Side-chain swaps in a minibinder against a GTP cyclohydrolase 1 type 2 homolog

The binder covered a surface formed by a short helix and its neighbouring loops on the target, a GTP cyclohydrolase 1 type 2 homolog from the Terrabacteria group. Nonpolar side chains on that helix were bordered by polar groups and exposed backbone. All structures and effects on binding were computational predictions, not measurements.

Target sequence: MTTGNQLIARFEKFANPQLAEKWDHVGLQIGNPDLPITRLITTLDVRPEVVDEAIEQNVDFIFAHHPIMFHPAKDLDTRDPQNAMYAKLLANNITVYAAHTNLDTANGGMNDWLADQLHLTNTVPLVPAGNDPISGEPVGMGRVGELAEPLTLQKFAKYCMDVFGIRGLRLIVNPLDQEREIKRVAVLGGAGQDFYQQALEAGADAYVTGDVSYHFAHDMIANHLVVIDPGHHIEVVAAHQLANLITQWKNENNWQFEVLESRVNTEPFTFITK

Starting binder, 78 residues: MTFLERKRRELERRLEDFPPPDARFFRRVFRLFLRNYDRLRRRGFSRRERERKFESGFRQLREWMEGQLRILRAQARQ

Predicted complex (target, then binder):
């Protein structure tokens, strides 16, 4: 029987916890990684519906991108509605592991998956973060690369919607830049507004990132940076890609657990059009 | 005294120092533990395996309860 710790050890060679941001709480969230895995599920977010799915499917390990706990268990308030979810996980012996900013930084991780969806070539990290402690290769958040052929801004925006499977996005563009051709693209999954100057310095024709706030959008416009905000939830590609990686590793190691991908849509926003 | 009876007794002893809402919440959590223990039995897990799994989760529940009690006592001393 394969334990959670065996999977975690293999994953951490791929995306070492040392790559995570100092503020981040990656790794084991809850549960006992010494227990065997019989069924594992991958997800972007650990929401109540995902926990119920896991229980219904006899899952004993949730592999997530987003952490579920802000504070250690000792600081949890029993009156918090999320405590019902925590109680279900404990009571059903479901281990939760999160690969968050270490996955965002790792080579072959989140930002490479997003860059691959956009079909960017010759990619490099947008925000360098030193070298991988095992491979010695440069690592960092985000990617900067090039499309095979230039696209008009309108075509690029539609391309992003098709690539990410979304029905809408926010376009942040100075009126003077409406005719810009897009070839060099920076992408940073999740909330990357703080790194827009790195996209400018890299010479990106467009910057793709989520959760852009009102005042950051004004600054981006004033600096003539074209920004596509497709939402944070484009990171859902991780649920599929983590399932693929874990399936690959289980086959290489003759591990016998089943790998499921969560079928719950955790996108919190509903897109409404007139 | 059975394994589950010992665990229930430990839970109730620890709950003596909690306000009623907190005590009710942790009793509800304990019922989830009992439900899963019975589910594992129906799935064919041995008694040893079920007790091991229960104890693993219950240890974390104890830590949660201890942390909550420290918070409550710190607030009362202000």
């Amino acid at each position: 029987m394969t334990t959670g710790n065996q999977l975690i050890a293999r994953f951490e060679k791929f995306a070492n916890p040392q790559l995570a941001e100092k503020w981040d709480h990656v790794g084991l969230q809850i549960g006992n990684p010494d227990l065997p895995i019989t069924r594992l599920i991958t997800t972007l977010d650990v929401r109540p519906e995902v926990v119920d799915e896991a229980i219904e499917q006899n899952v004993d390990f949730i592999f997530a991108h987003h952490p579920i706990m802000f504070h250690p268990a000792k600081d949890l308030d029993t009156r918090d509605p999320q405590n019902a979810m925590y109680a279900k996980l404990l009571a059903n012996n479901i281990t939760v592991y999160a690969a968050h900013t270490n996955l965002d930084t790792a080579n072959g991780g989140m930002n490479d998956w997003l860059a691959d969806q956009l079909h960017l070539t010759n990619t490099v990290p947008l925000v360098p973060a030193g070298n991988d402690p095992i491979s010695g290769e440069p690592v960092g958040m985000g990617r900067v690369g090039e499309l095979a052929e230039p696209l008009t801004l309108q075509k690029f925006a539609k391309y992003c919607m098709d690539v990410f499977g979304i029905r809408g996005l926010r376009l942040i563009v100075n009126p003077l830049d409406q005719e810009r051709e897009i070839k060099r693209v920076a992408v940073l999954g999740g909330a990357g507004q703080d790194f827009y100057q790195q996209a400018l310095e890299a010479g990106a024709d467009a910057y793709v990132t989520g959760d852009v706030s009102y005042h950051f959008a004004h600054d981006m416009i004033a600096n003539h940076l074209v920004v596509i905000d497709p939402g944070h939830h484009i990171e859902v590609v991780a649920a599929h890609q983590l399932a693929n990686l874990i399936t690959q590793w289980k086959n290489e190691n003759n591990w016998q657990f089943e790998v499921l991908e969560s079928r719950v849509n955790t996108e919190p926003f509903t897109f409404i059009t007139k | 005294m059975t394994f589950l009876e010992r665990k229930r007794r430990e839970l109730e002893r620890r709950l003596e120092d909690f306000p009623p809402p907190d005590a009710r919440f942790f009793r509800r959590v304990f019922r989830l533990f009992l439900r899963n223990y019975d589910r594992l039995r129906r799935r064919g897990f041995s008694r040893r395996e079920r007790e091991r799994k229960f104890e693993s989760g219950f240890r974390q529940l104890r830590e949660w309860m201890e942390g909550q009690l420290r918070i409550l006592r710190a607030q009362a001393r202000q």

The binder met this surface with its second helix, including Phe25 and Phe33, and its third, including Gln60 and Trp64. Each mutant was compared with the baseline, the best design up to that point.

1. In simulations of the complex, the Phe25Tyr mutant was predicted to bind far less favorably than the starting design. Phe25, on the binder's second helix, had rested against the target's Thr78 and Asn83, whereas the mutant could not be placed reliably. Since tyrosine adds only a hydroxyl, this site may have had little tolerance for extra bulk or polarity.

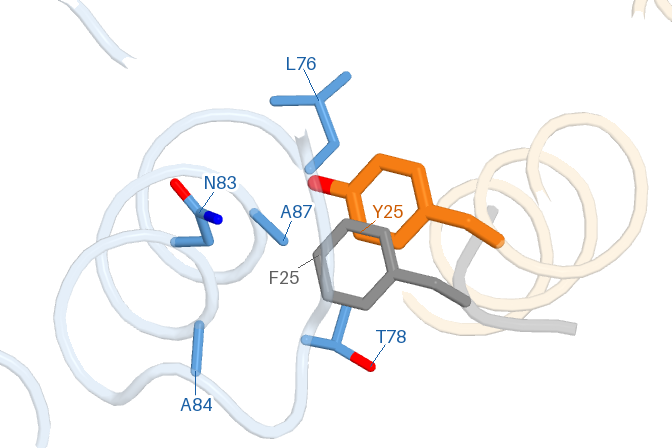
Phe25Tyr near the target's Thr78 and Asn83, with the old side chain gray, the new one orange and target residues blue. Throughout, dashed lines are the polar contacts of just the one model drawn; only those that persist from model to model count as bonds in the text.

2. With Phe26Trp, Leu61Met and Arg70Tyr in place, the target was predicted to be engaged much worse than by the baseline. Phe26 had lain against the target's Thr78; on the third helix, Leu61 had grazed the target's Leu90 and Arg70 had lacked a lasting partner. No dependable binding mode emerged, and no single swap could be blamed.

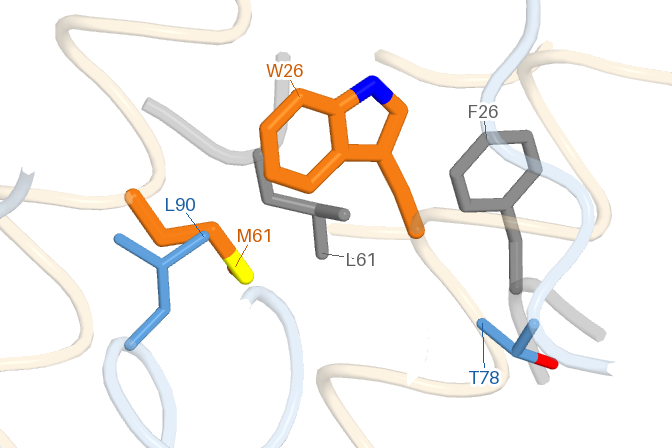
Phe26Trp and Leu61Met with the target's Thr78 and Leu90.

3. Following Phe26Ile, Phe33Ile and Arg43Asn, predicted binding fell sharply. These second-helix residues had contacted the target at Thr78, at Leu90 and Ala91, and at Asn58, respectively. Replacing flat rings and a long arginine with smaller side chains may have stripped away packing, but the mutant's position was too uncertain to tell.

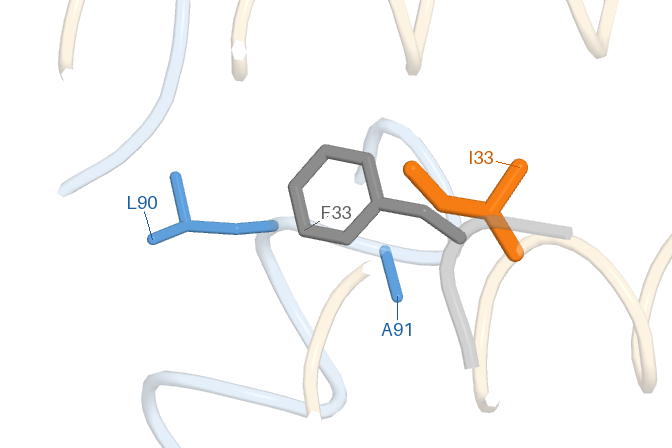
Phe33Ile beside the target's Leu90 and Ala91.

4. The Arg43Tyr mutant was computed to bind far less favorably than the baseline. Tyrosine lay against the target's Asn58 as arginine had, and the binder's Ser56 gained contact with the target's Leu35. The contacts did not explain the loss, although the length or charge of arginine may have mattered.

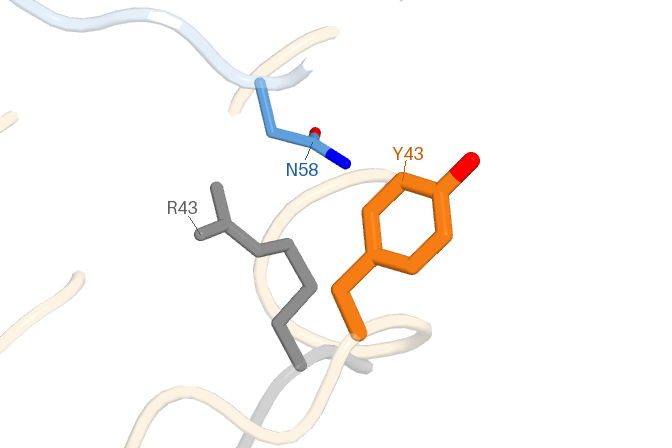
Arg43Tyr next to the target's Asn58.

5. With Asp22Glu and Gly67Ser, the modelled binder engaged the target better than the baseline, and both swaps were retained. On the second helix, Asp22 had hydrogen-bonded to the target's Thr78; the longer glutamate instead leaned on the target's Leu76. On the third, Ser67 brushed the target's Pro72, where glycine had made no persistent contact. Either a closer fit to this loop or a steadier helix without glycine could have contributed.

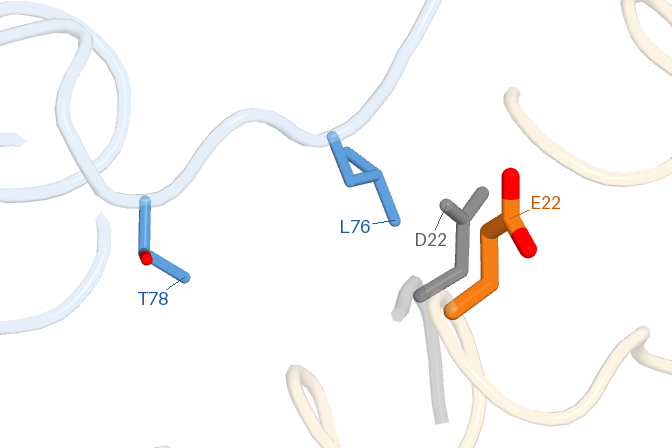
Asp22Glu with the target's Leu76 and Thr78.

6. After Lys53Leu, predicted binding was enhanced, and this mutant became the baseline. Like lysine, Leu53 on the third helix touched the target's Asn93 and hydrogen-bonded to it through the binder's backbone, a bond that needs no particular side chain. It also reached the target's Leu35, so added hydrophobic contact was the likely source of the gain.

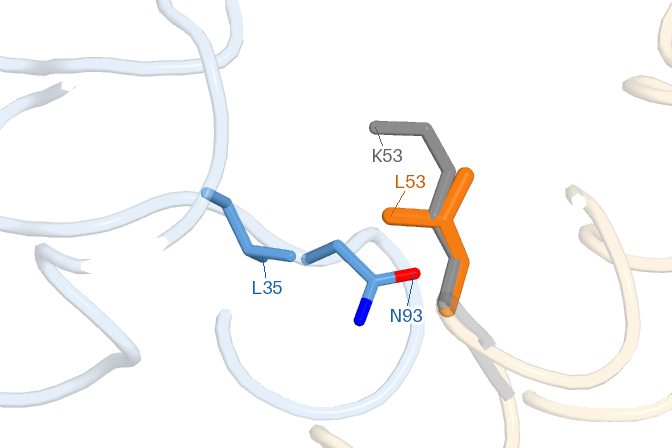
Lys53Leu beside the target's Leu35 and Asn93.

7. In simulations, the mutant combining Arg43Gln, Phe54Glu and Leu72Ile was predicted to bind much less favorably than the baseline, and its placement was uncertain. Only Arg43 had kept steady contact with the target, at Asn58. Phe54 and Leu72, on the third helix, may have supported the binder's own fold, which a charge at position 54 could have disturbed.

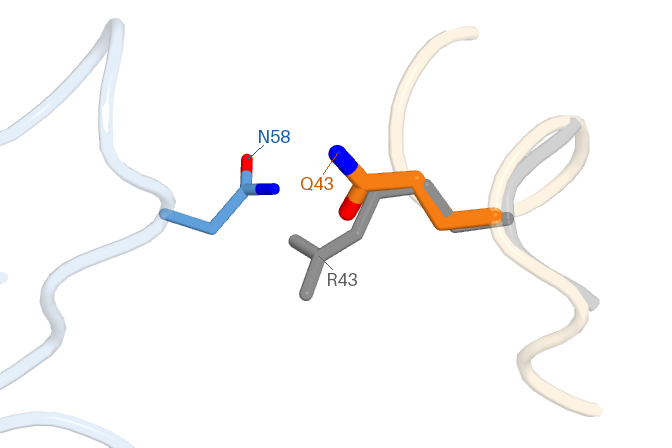
Arg43Gln near the target's Asn58, with the mutant laid onto the earlier design's pose.

8. With Phe26Leu, Arg43Ser and Phe54Thr, predicted engagement was far poorer than the baseline's. Phe26 had by then settled against the target's Leu76, Arg43 had still met its Asn58, and Phe54 had lacked a regular target partner. All these side chains shrank, and no credible complex resulted. The pattern was consistent with a need for arginine at position 43, without isolating it.

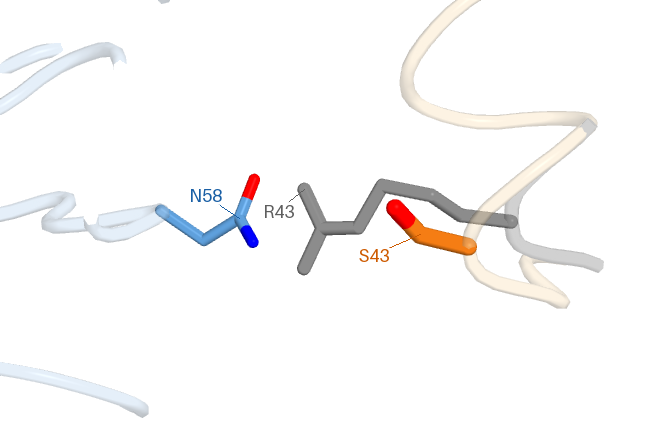
Arg43Ser near the target's Asn58.

9. Following Gly57Ala and Trp64Tyr, both on the third helix, computed binding was greatly reduced. Gly57 had only skimmed the target's Leu90 and Asn93, while Trp64 had nestled among its Phe70, Leu76, Asn83, Tyr86, Ala87 and Leu90. The mutant had no reliable pose. A smaller ring may have underfilled that largely nonpolar site, or the new methyl at position 57 may have crowded the interface.

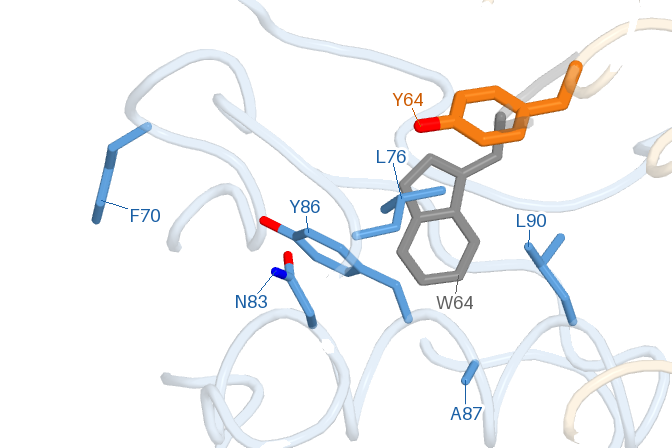
Trp64Tyr among the target's Phe70, Leu76, Asn83, Tyr86, Ala87 and Leu90.

10. The mutant carrying Arg39Lys, Ser56Asp and Gln75Arg was predicted to bind more favorably than the baseline, and replaced it. On the second helix, Lys39 kept arginine's hydrogen bond to the target's Asn58 but exchanged the one to Asn92 for one to the backbone of Ile55. On the third, Asp56 preserved serine's hydrogen bond to the target's Asn32 and added packing against Asn32 and Leu35. The binder's Arg75 formed a salt bridge with the target's Asp75, which glutamine had scarcely reached. Better polar pairing at the margins probably helped, though the swaps' separate contributions were unknown.

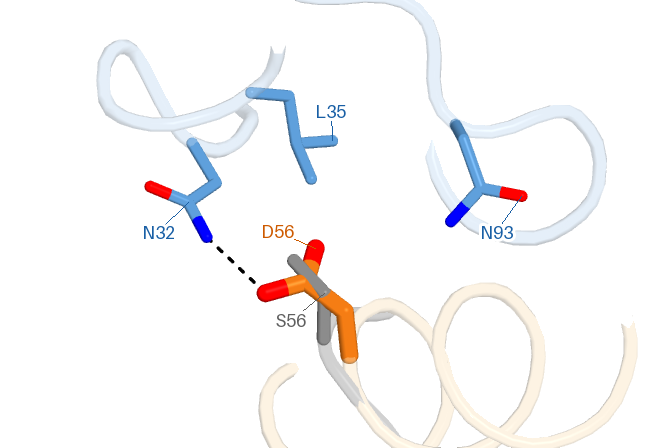
Ser56Asp with the target's Asn32, Leu35 and Asn93.

11. With Trp64Phe alone, the target was predicted to be engaged far worse than by the baseline. Tryptophan had bridged the target's loop residues Phe70, Pro72 and Leu76 and its helix from Asn83 to Leu90; with phenylalanine, the binder found no trustworthy position. As with tyrosine, a single ring was probably too small to span this site.

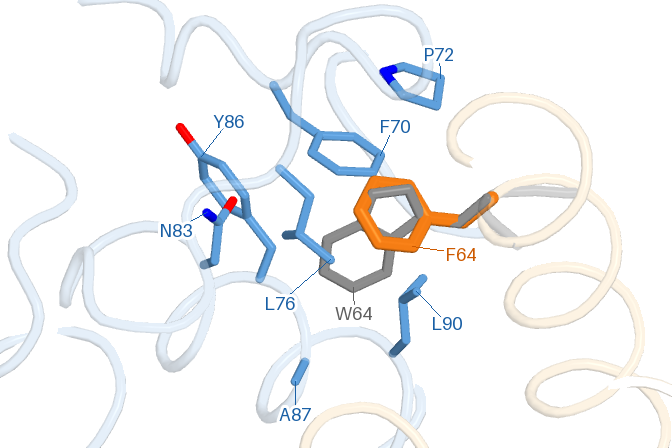
Trp64Phe near the target's Phe70, Pro72, Leu76, Tyr86 and Leu90, with the mutant laid onto the earlier design's pose.

12. After Glu22Asn and Phe25Arg, predicted binding dropped steeply. Asn22 lost glutamate's slight contact with the target's Leu76 and Thr78. Arg25 stayed against the target's Leu76 and formed a salt bridge with Asp77, but gave up Thr78 and Asn83 and approached the like-charged Arg79. The binder's Trp64 left the target's Phe70 and Pro72, and its Gln68 lost a hydrogen bond to the Pro72 backbone while gaining contact with the target's Asp75. The new ion pair apparently could not offset this disruption.

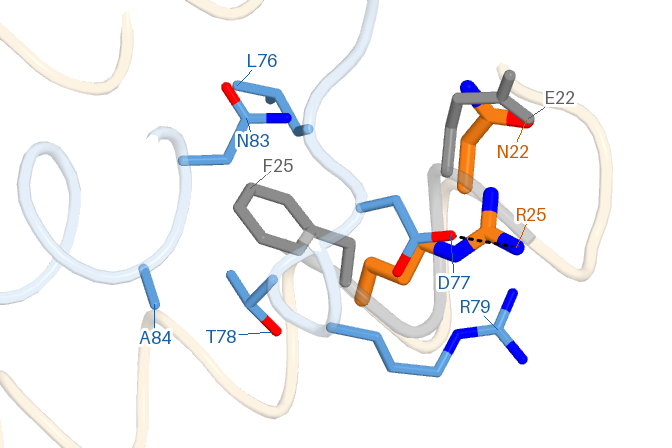
Phe25Arg and Glu22Asn with the target's Leu76, Asp77, Thr78, Arg79 and Asn83.

13. From simulations, the mutant with Glu22Asn and Trp64Phe was expected to bind far less favorably than the baseline. Asn22 again had no stable partner, and of tryptophan's target neighbours Phe64 kept only Leu76. The binder's Gln68 lost its hydrogen bonds to the target backbone at Pro72 and Lys74, and its Ile71 left the target's Ala73. Trp64Phe had already caused a large predicted loss alone, so it could have accounted for this one.

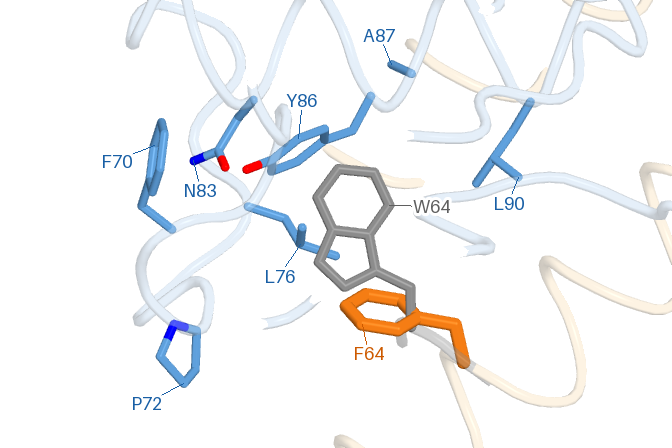
Trp64Phe with the target's Phe70, Pro72, Leu76, Tyr86 and Leu90.

14. With Leu53Arg, Gln60Arg and Ile71Ala on the third helix, modelled engagement was much worse than the baseline's. Leu53 had contacted the target's Leu35 and Asn93; Gln60 had hydrogen-bonded to its Gly31 backbone and touched Leu90; Ile71 had covered its loop from Ala73 to Asp75. The mutant adopted a different pose, with Arg53 hydrogen-bonded to the target's Ala148 backbone, Arg60 near the target's like-charged Arg184, and Ala71 unengaged. Added charge and lost packing together may have made the original site unattractive.

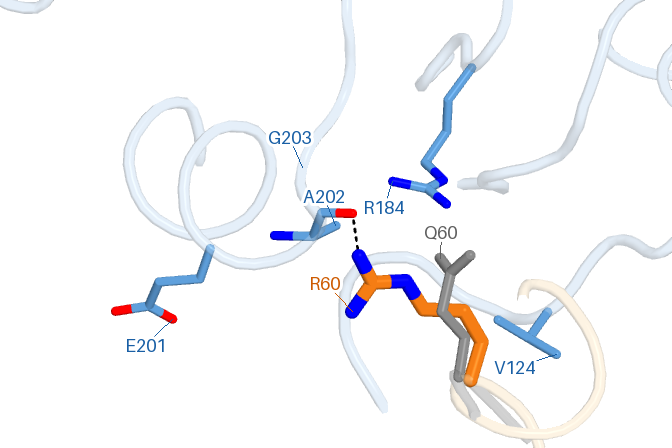
Gln60Arg near the target's Val124, Arg184 and Glu201, with the old binder laid onto the new pose.

15. Following Phe25Trp, Leu32Trp and Phe33Tyr on the second helix, predicted binding was heavily reduced. Trp25 retained the target's Leu76 and hydrogen-bonded to Asp77, but lost Thr78 and Asn83. Trp32 added the target's Ala84 to leucine's partners, Ala87 and Lys88, while Tyr33 remained on its Leu90 and Ala91. The binder's Arg28 gained a hydrogen bond to the target's Thr78, yet Trp64 parted from the target's Phe70, Pro72 and Asn83. The bulkier side chains may have levered this anchor out of position.

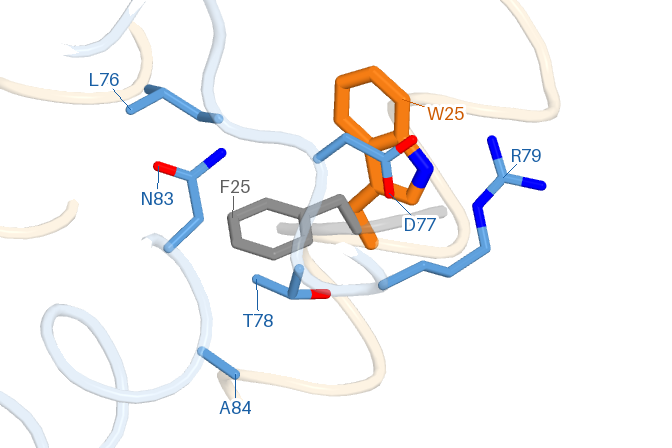
Phe25Trp with the target's Leu76, Asp77, Thr78 and Asn83.

The best design overall was mutant 10, carrying Asp22Glu, Arg39Lys, Lys53Leu, Ser56Asp, Gly67Ser and Gln75Arg. It was predicted to bind far better than the starting design, with a confidently modelled interface.

Final binder sequence: MTFLERKRRELERRLEDFPPPEARFFRRVFRLFLRNYDKLRRRGFSRRERERLFEDGFRQLREWMESQLRILRARARQ

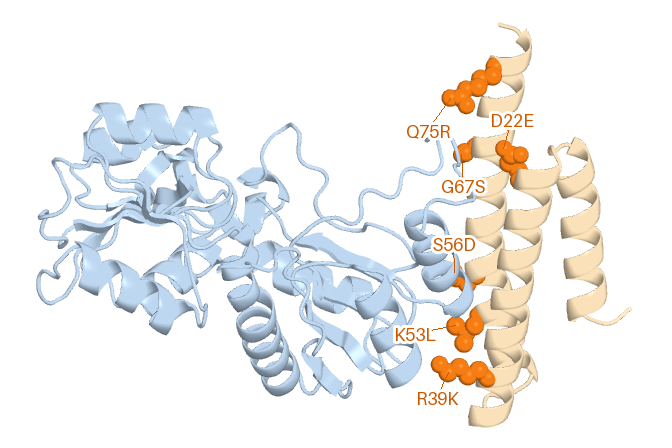
The whole final complex, with the target pale blue, the binder pale orange and side chains differing from the start as orange spheres.

The predictions favored a nonpolar centre on the binder, with Trp64 spanning the target's loop and helix and Phe25 against its Leu76, Thr78 and Asn83. The binder's Phe26, Val29, Leu32 and Phe33 completed this face, and Leu53 extended it to the target's Leu35. Arginine was preferred at binder position 43, for unclear reasons. Around the centre, the favored design used hydrogen-bonding side chains at positions 36, 39, 56, 60 and 68, isoleucine at 71, and a positive charge at 75 opposite the target's Asp75, although none of these was tested alone. The predictions argued against smaller rings at 64, larger or more polar residues at 25, and new peripheral contacts made at the expense of the packing around Trp64.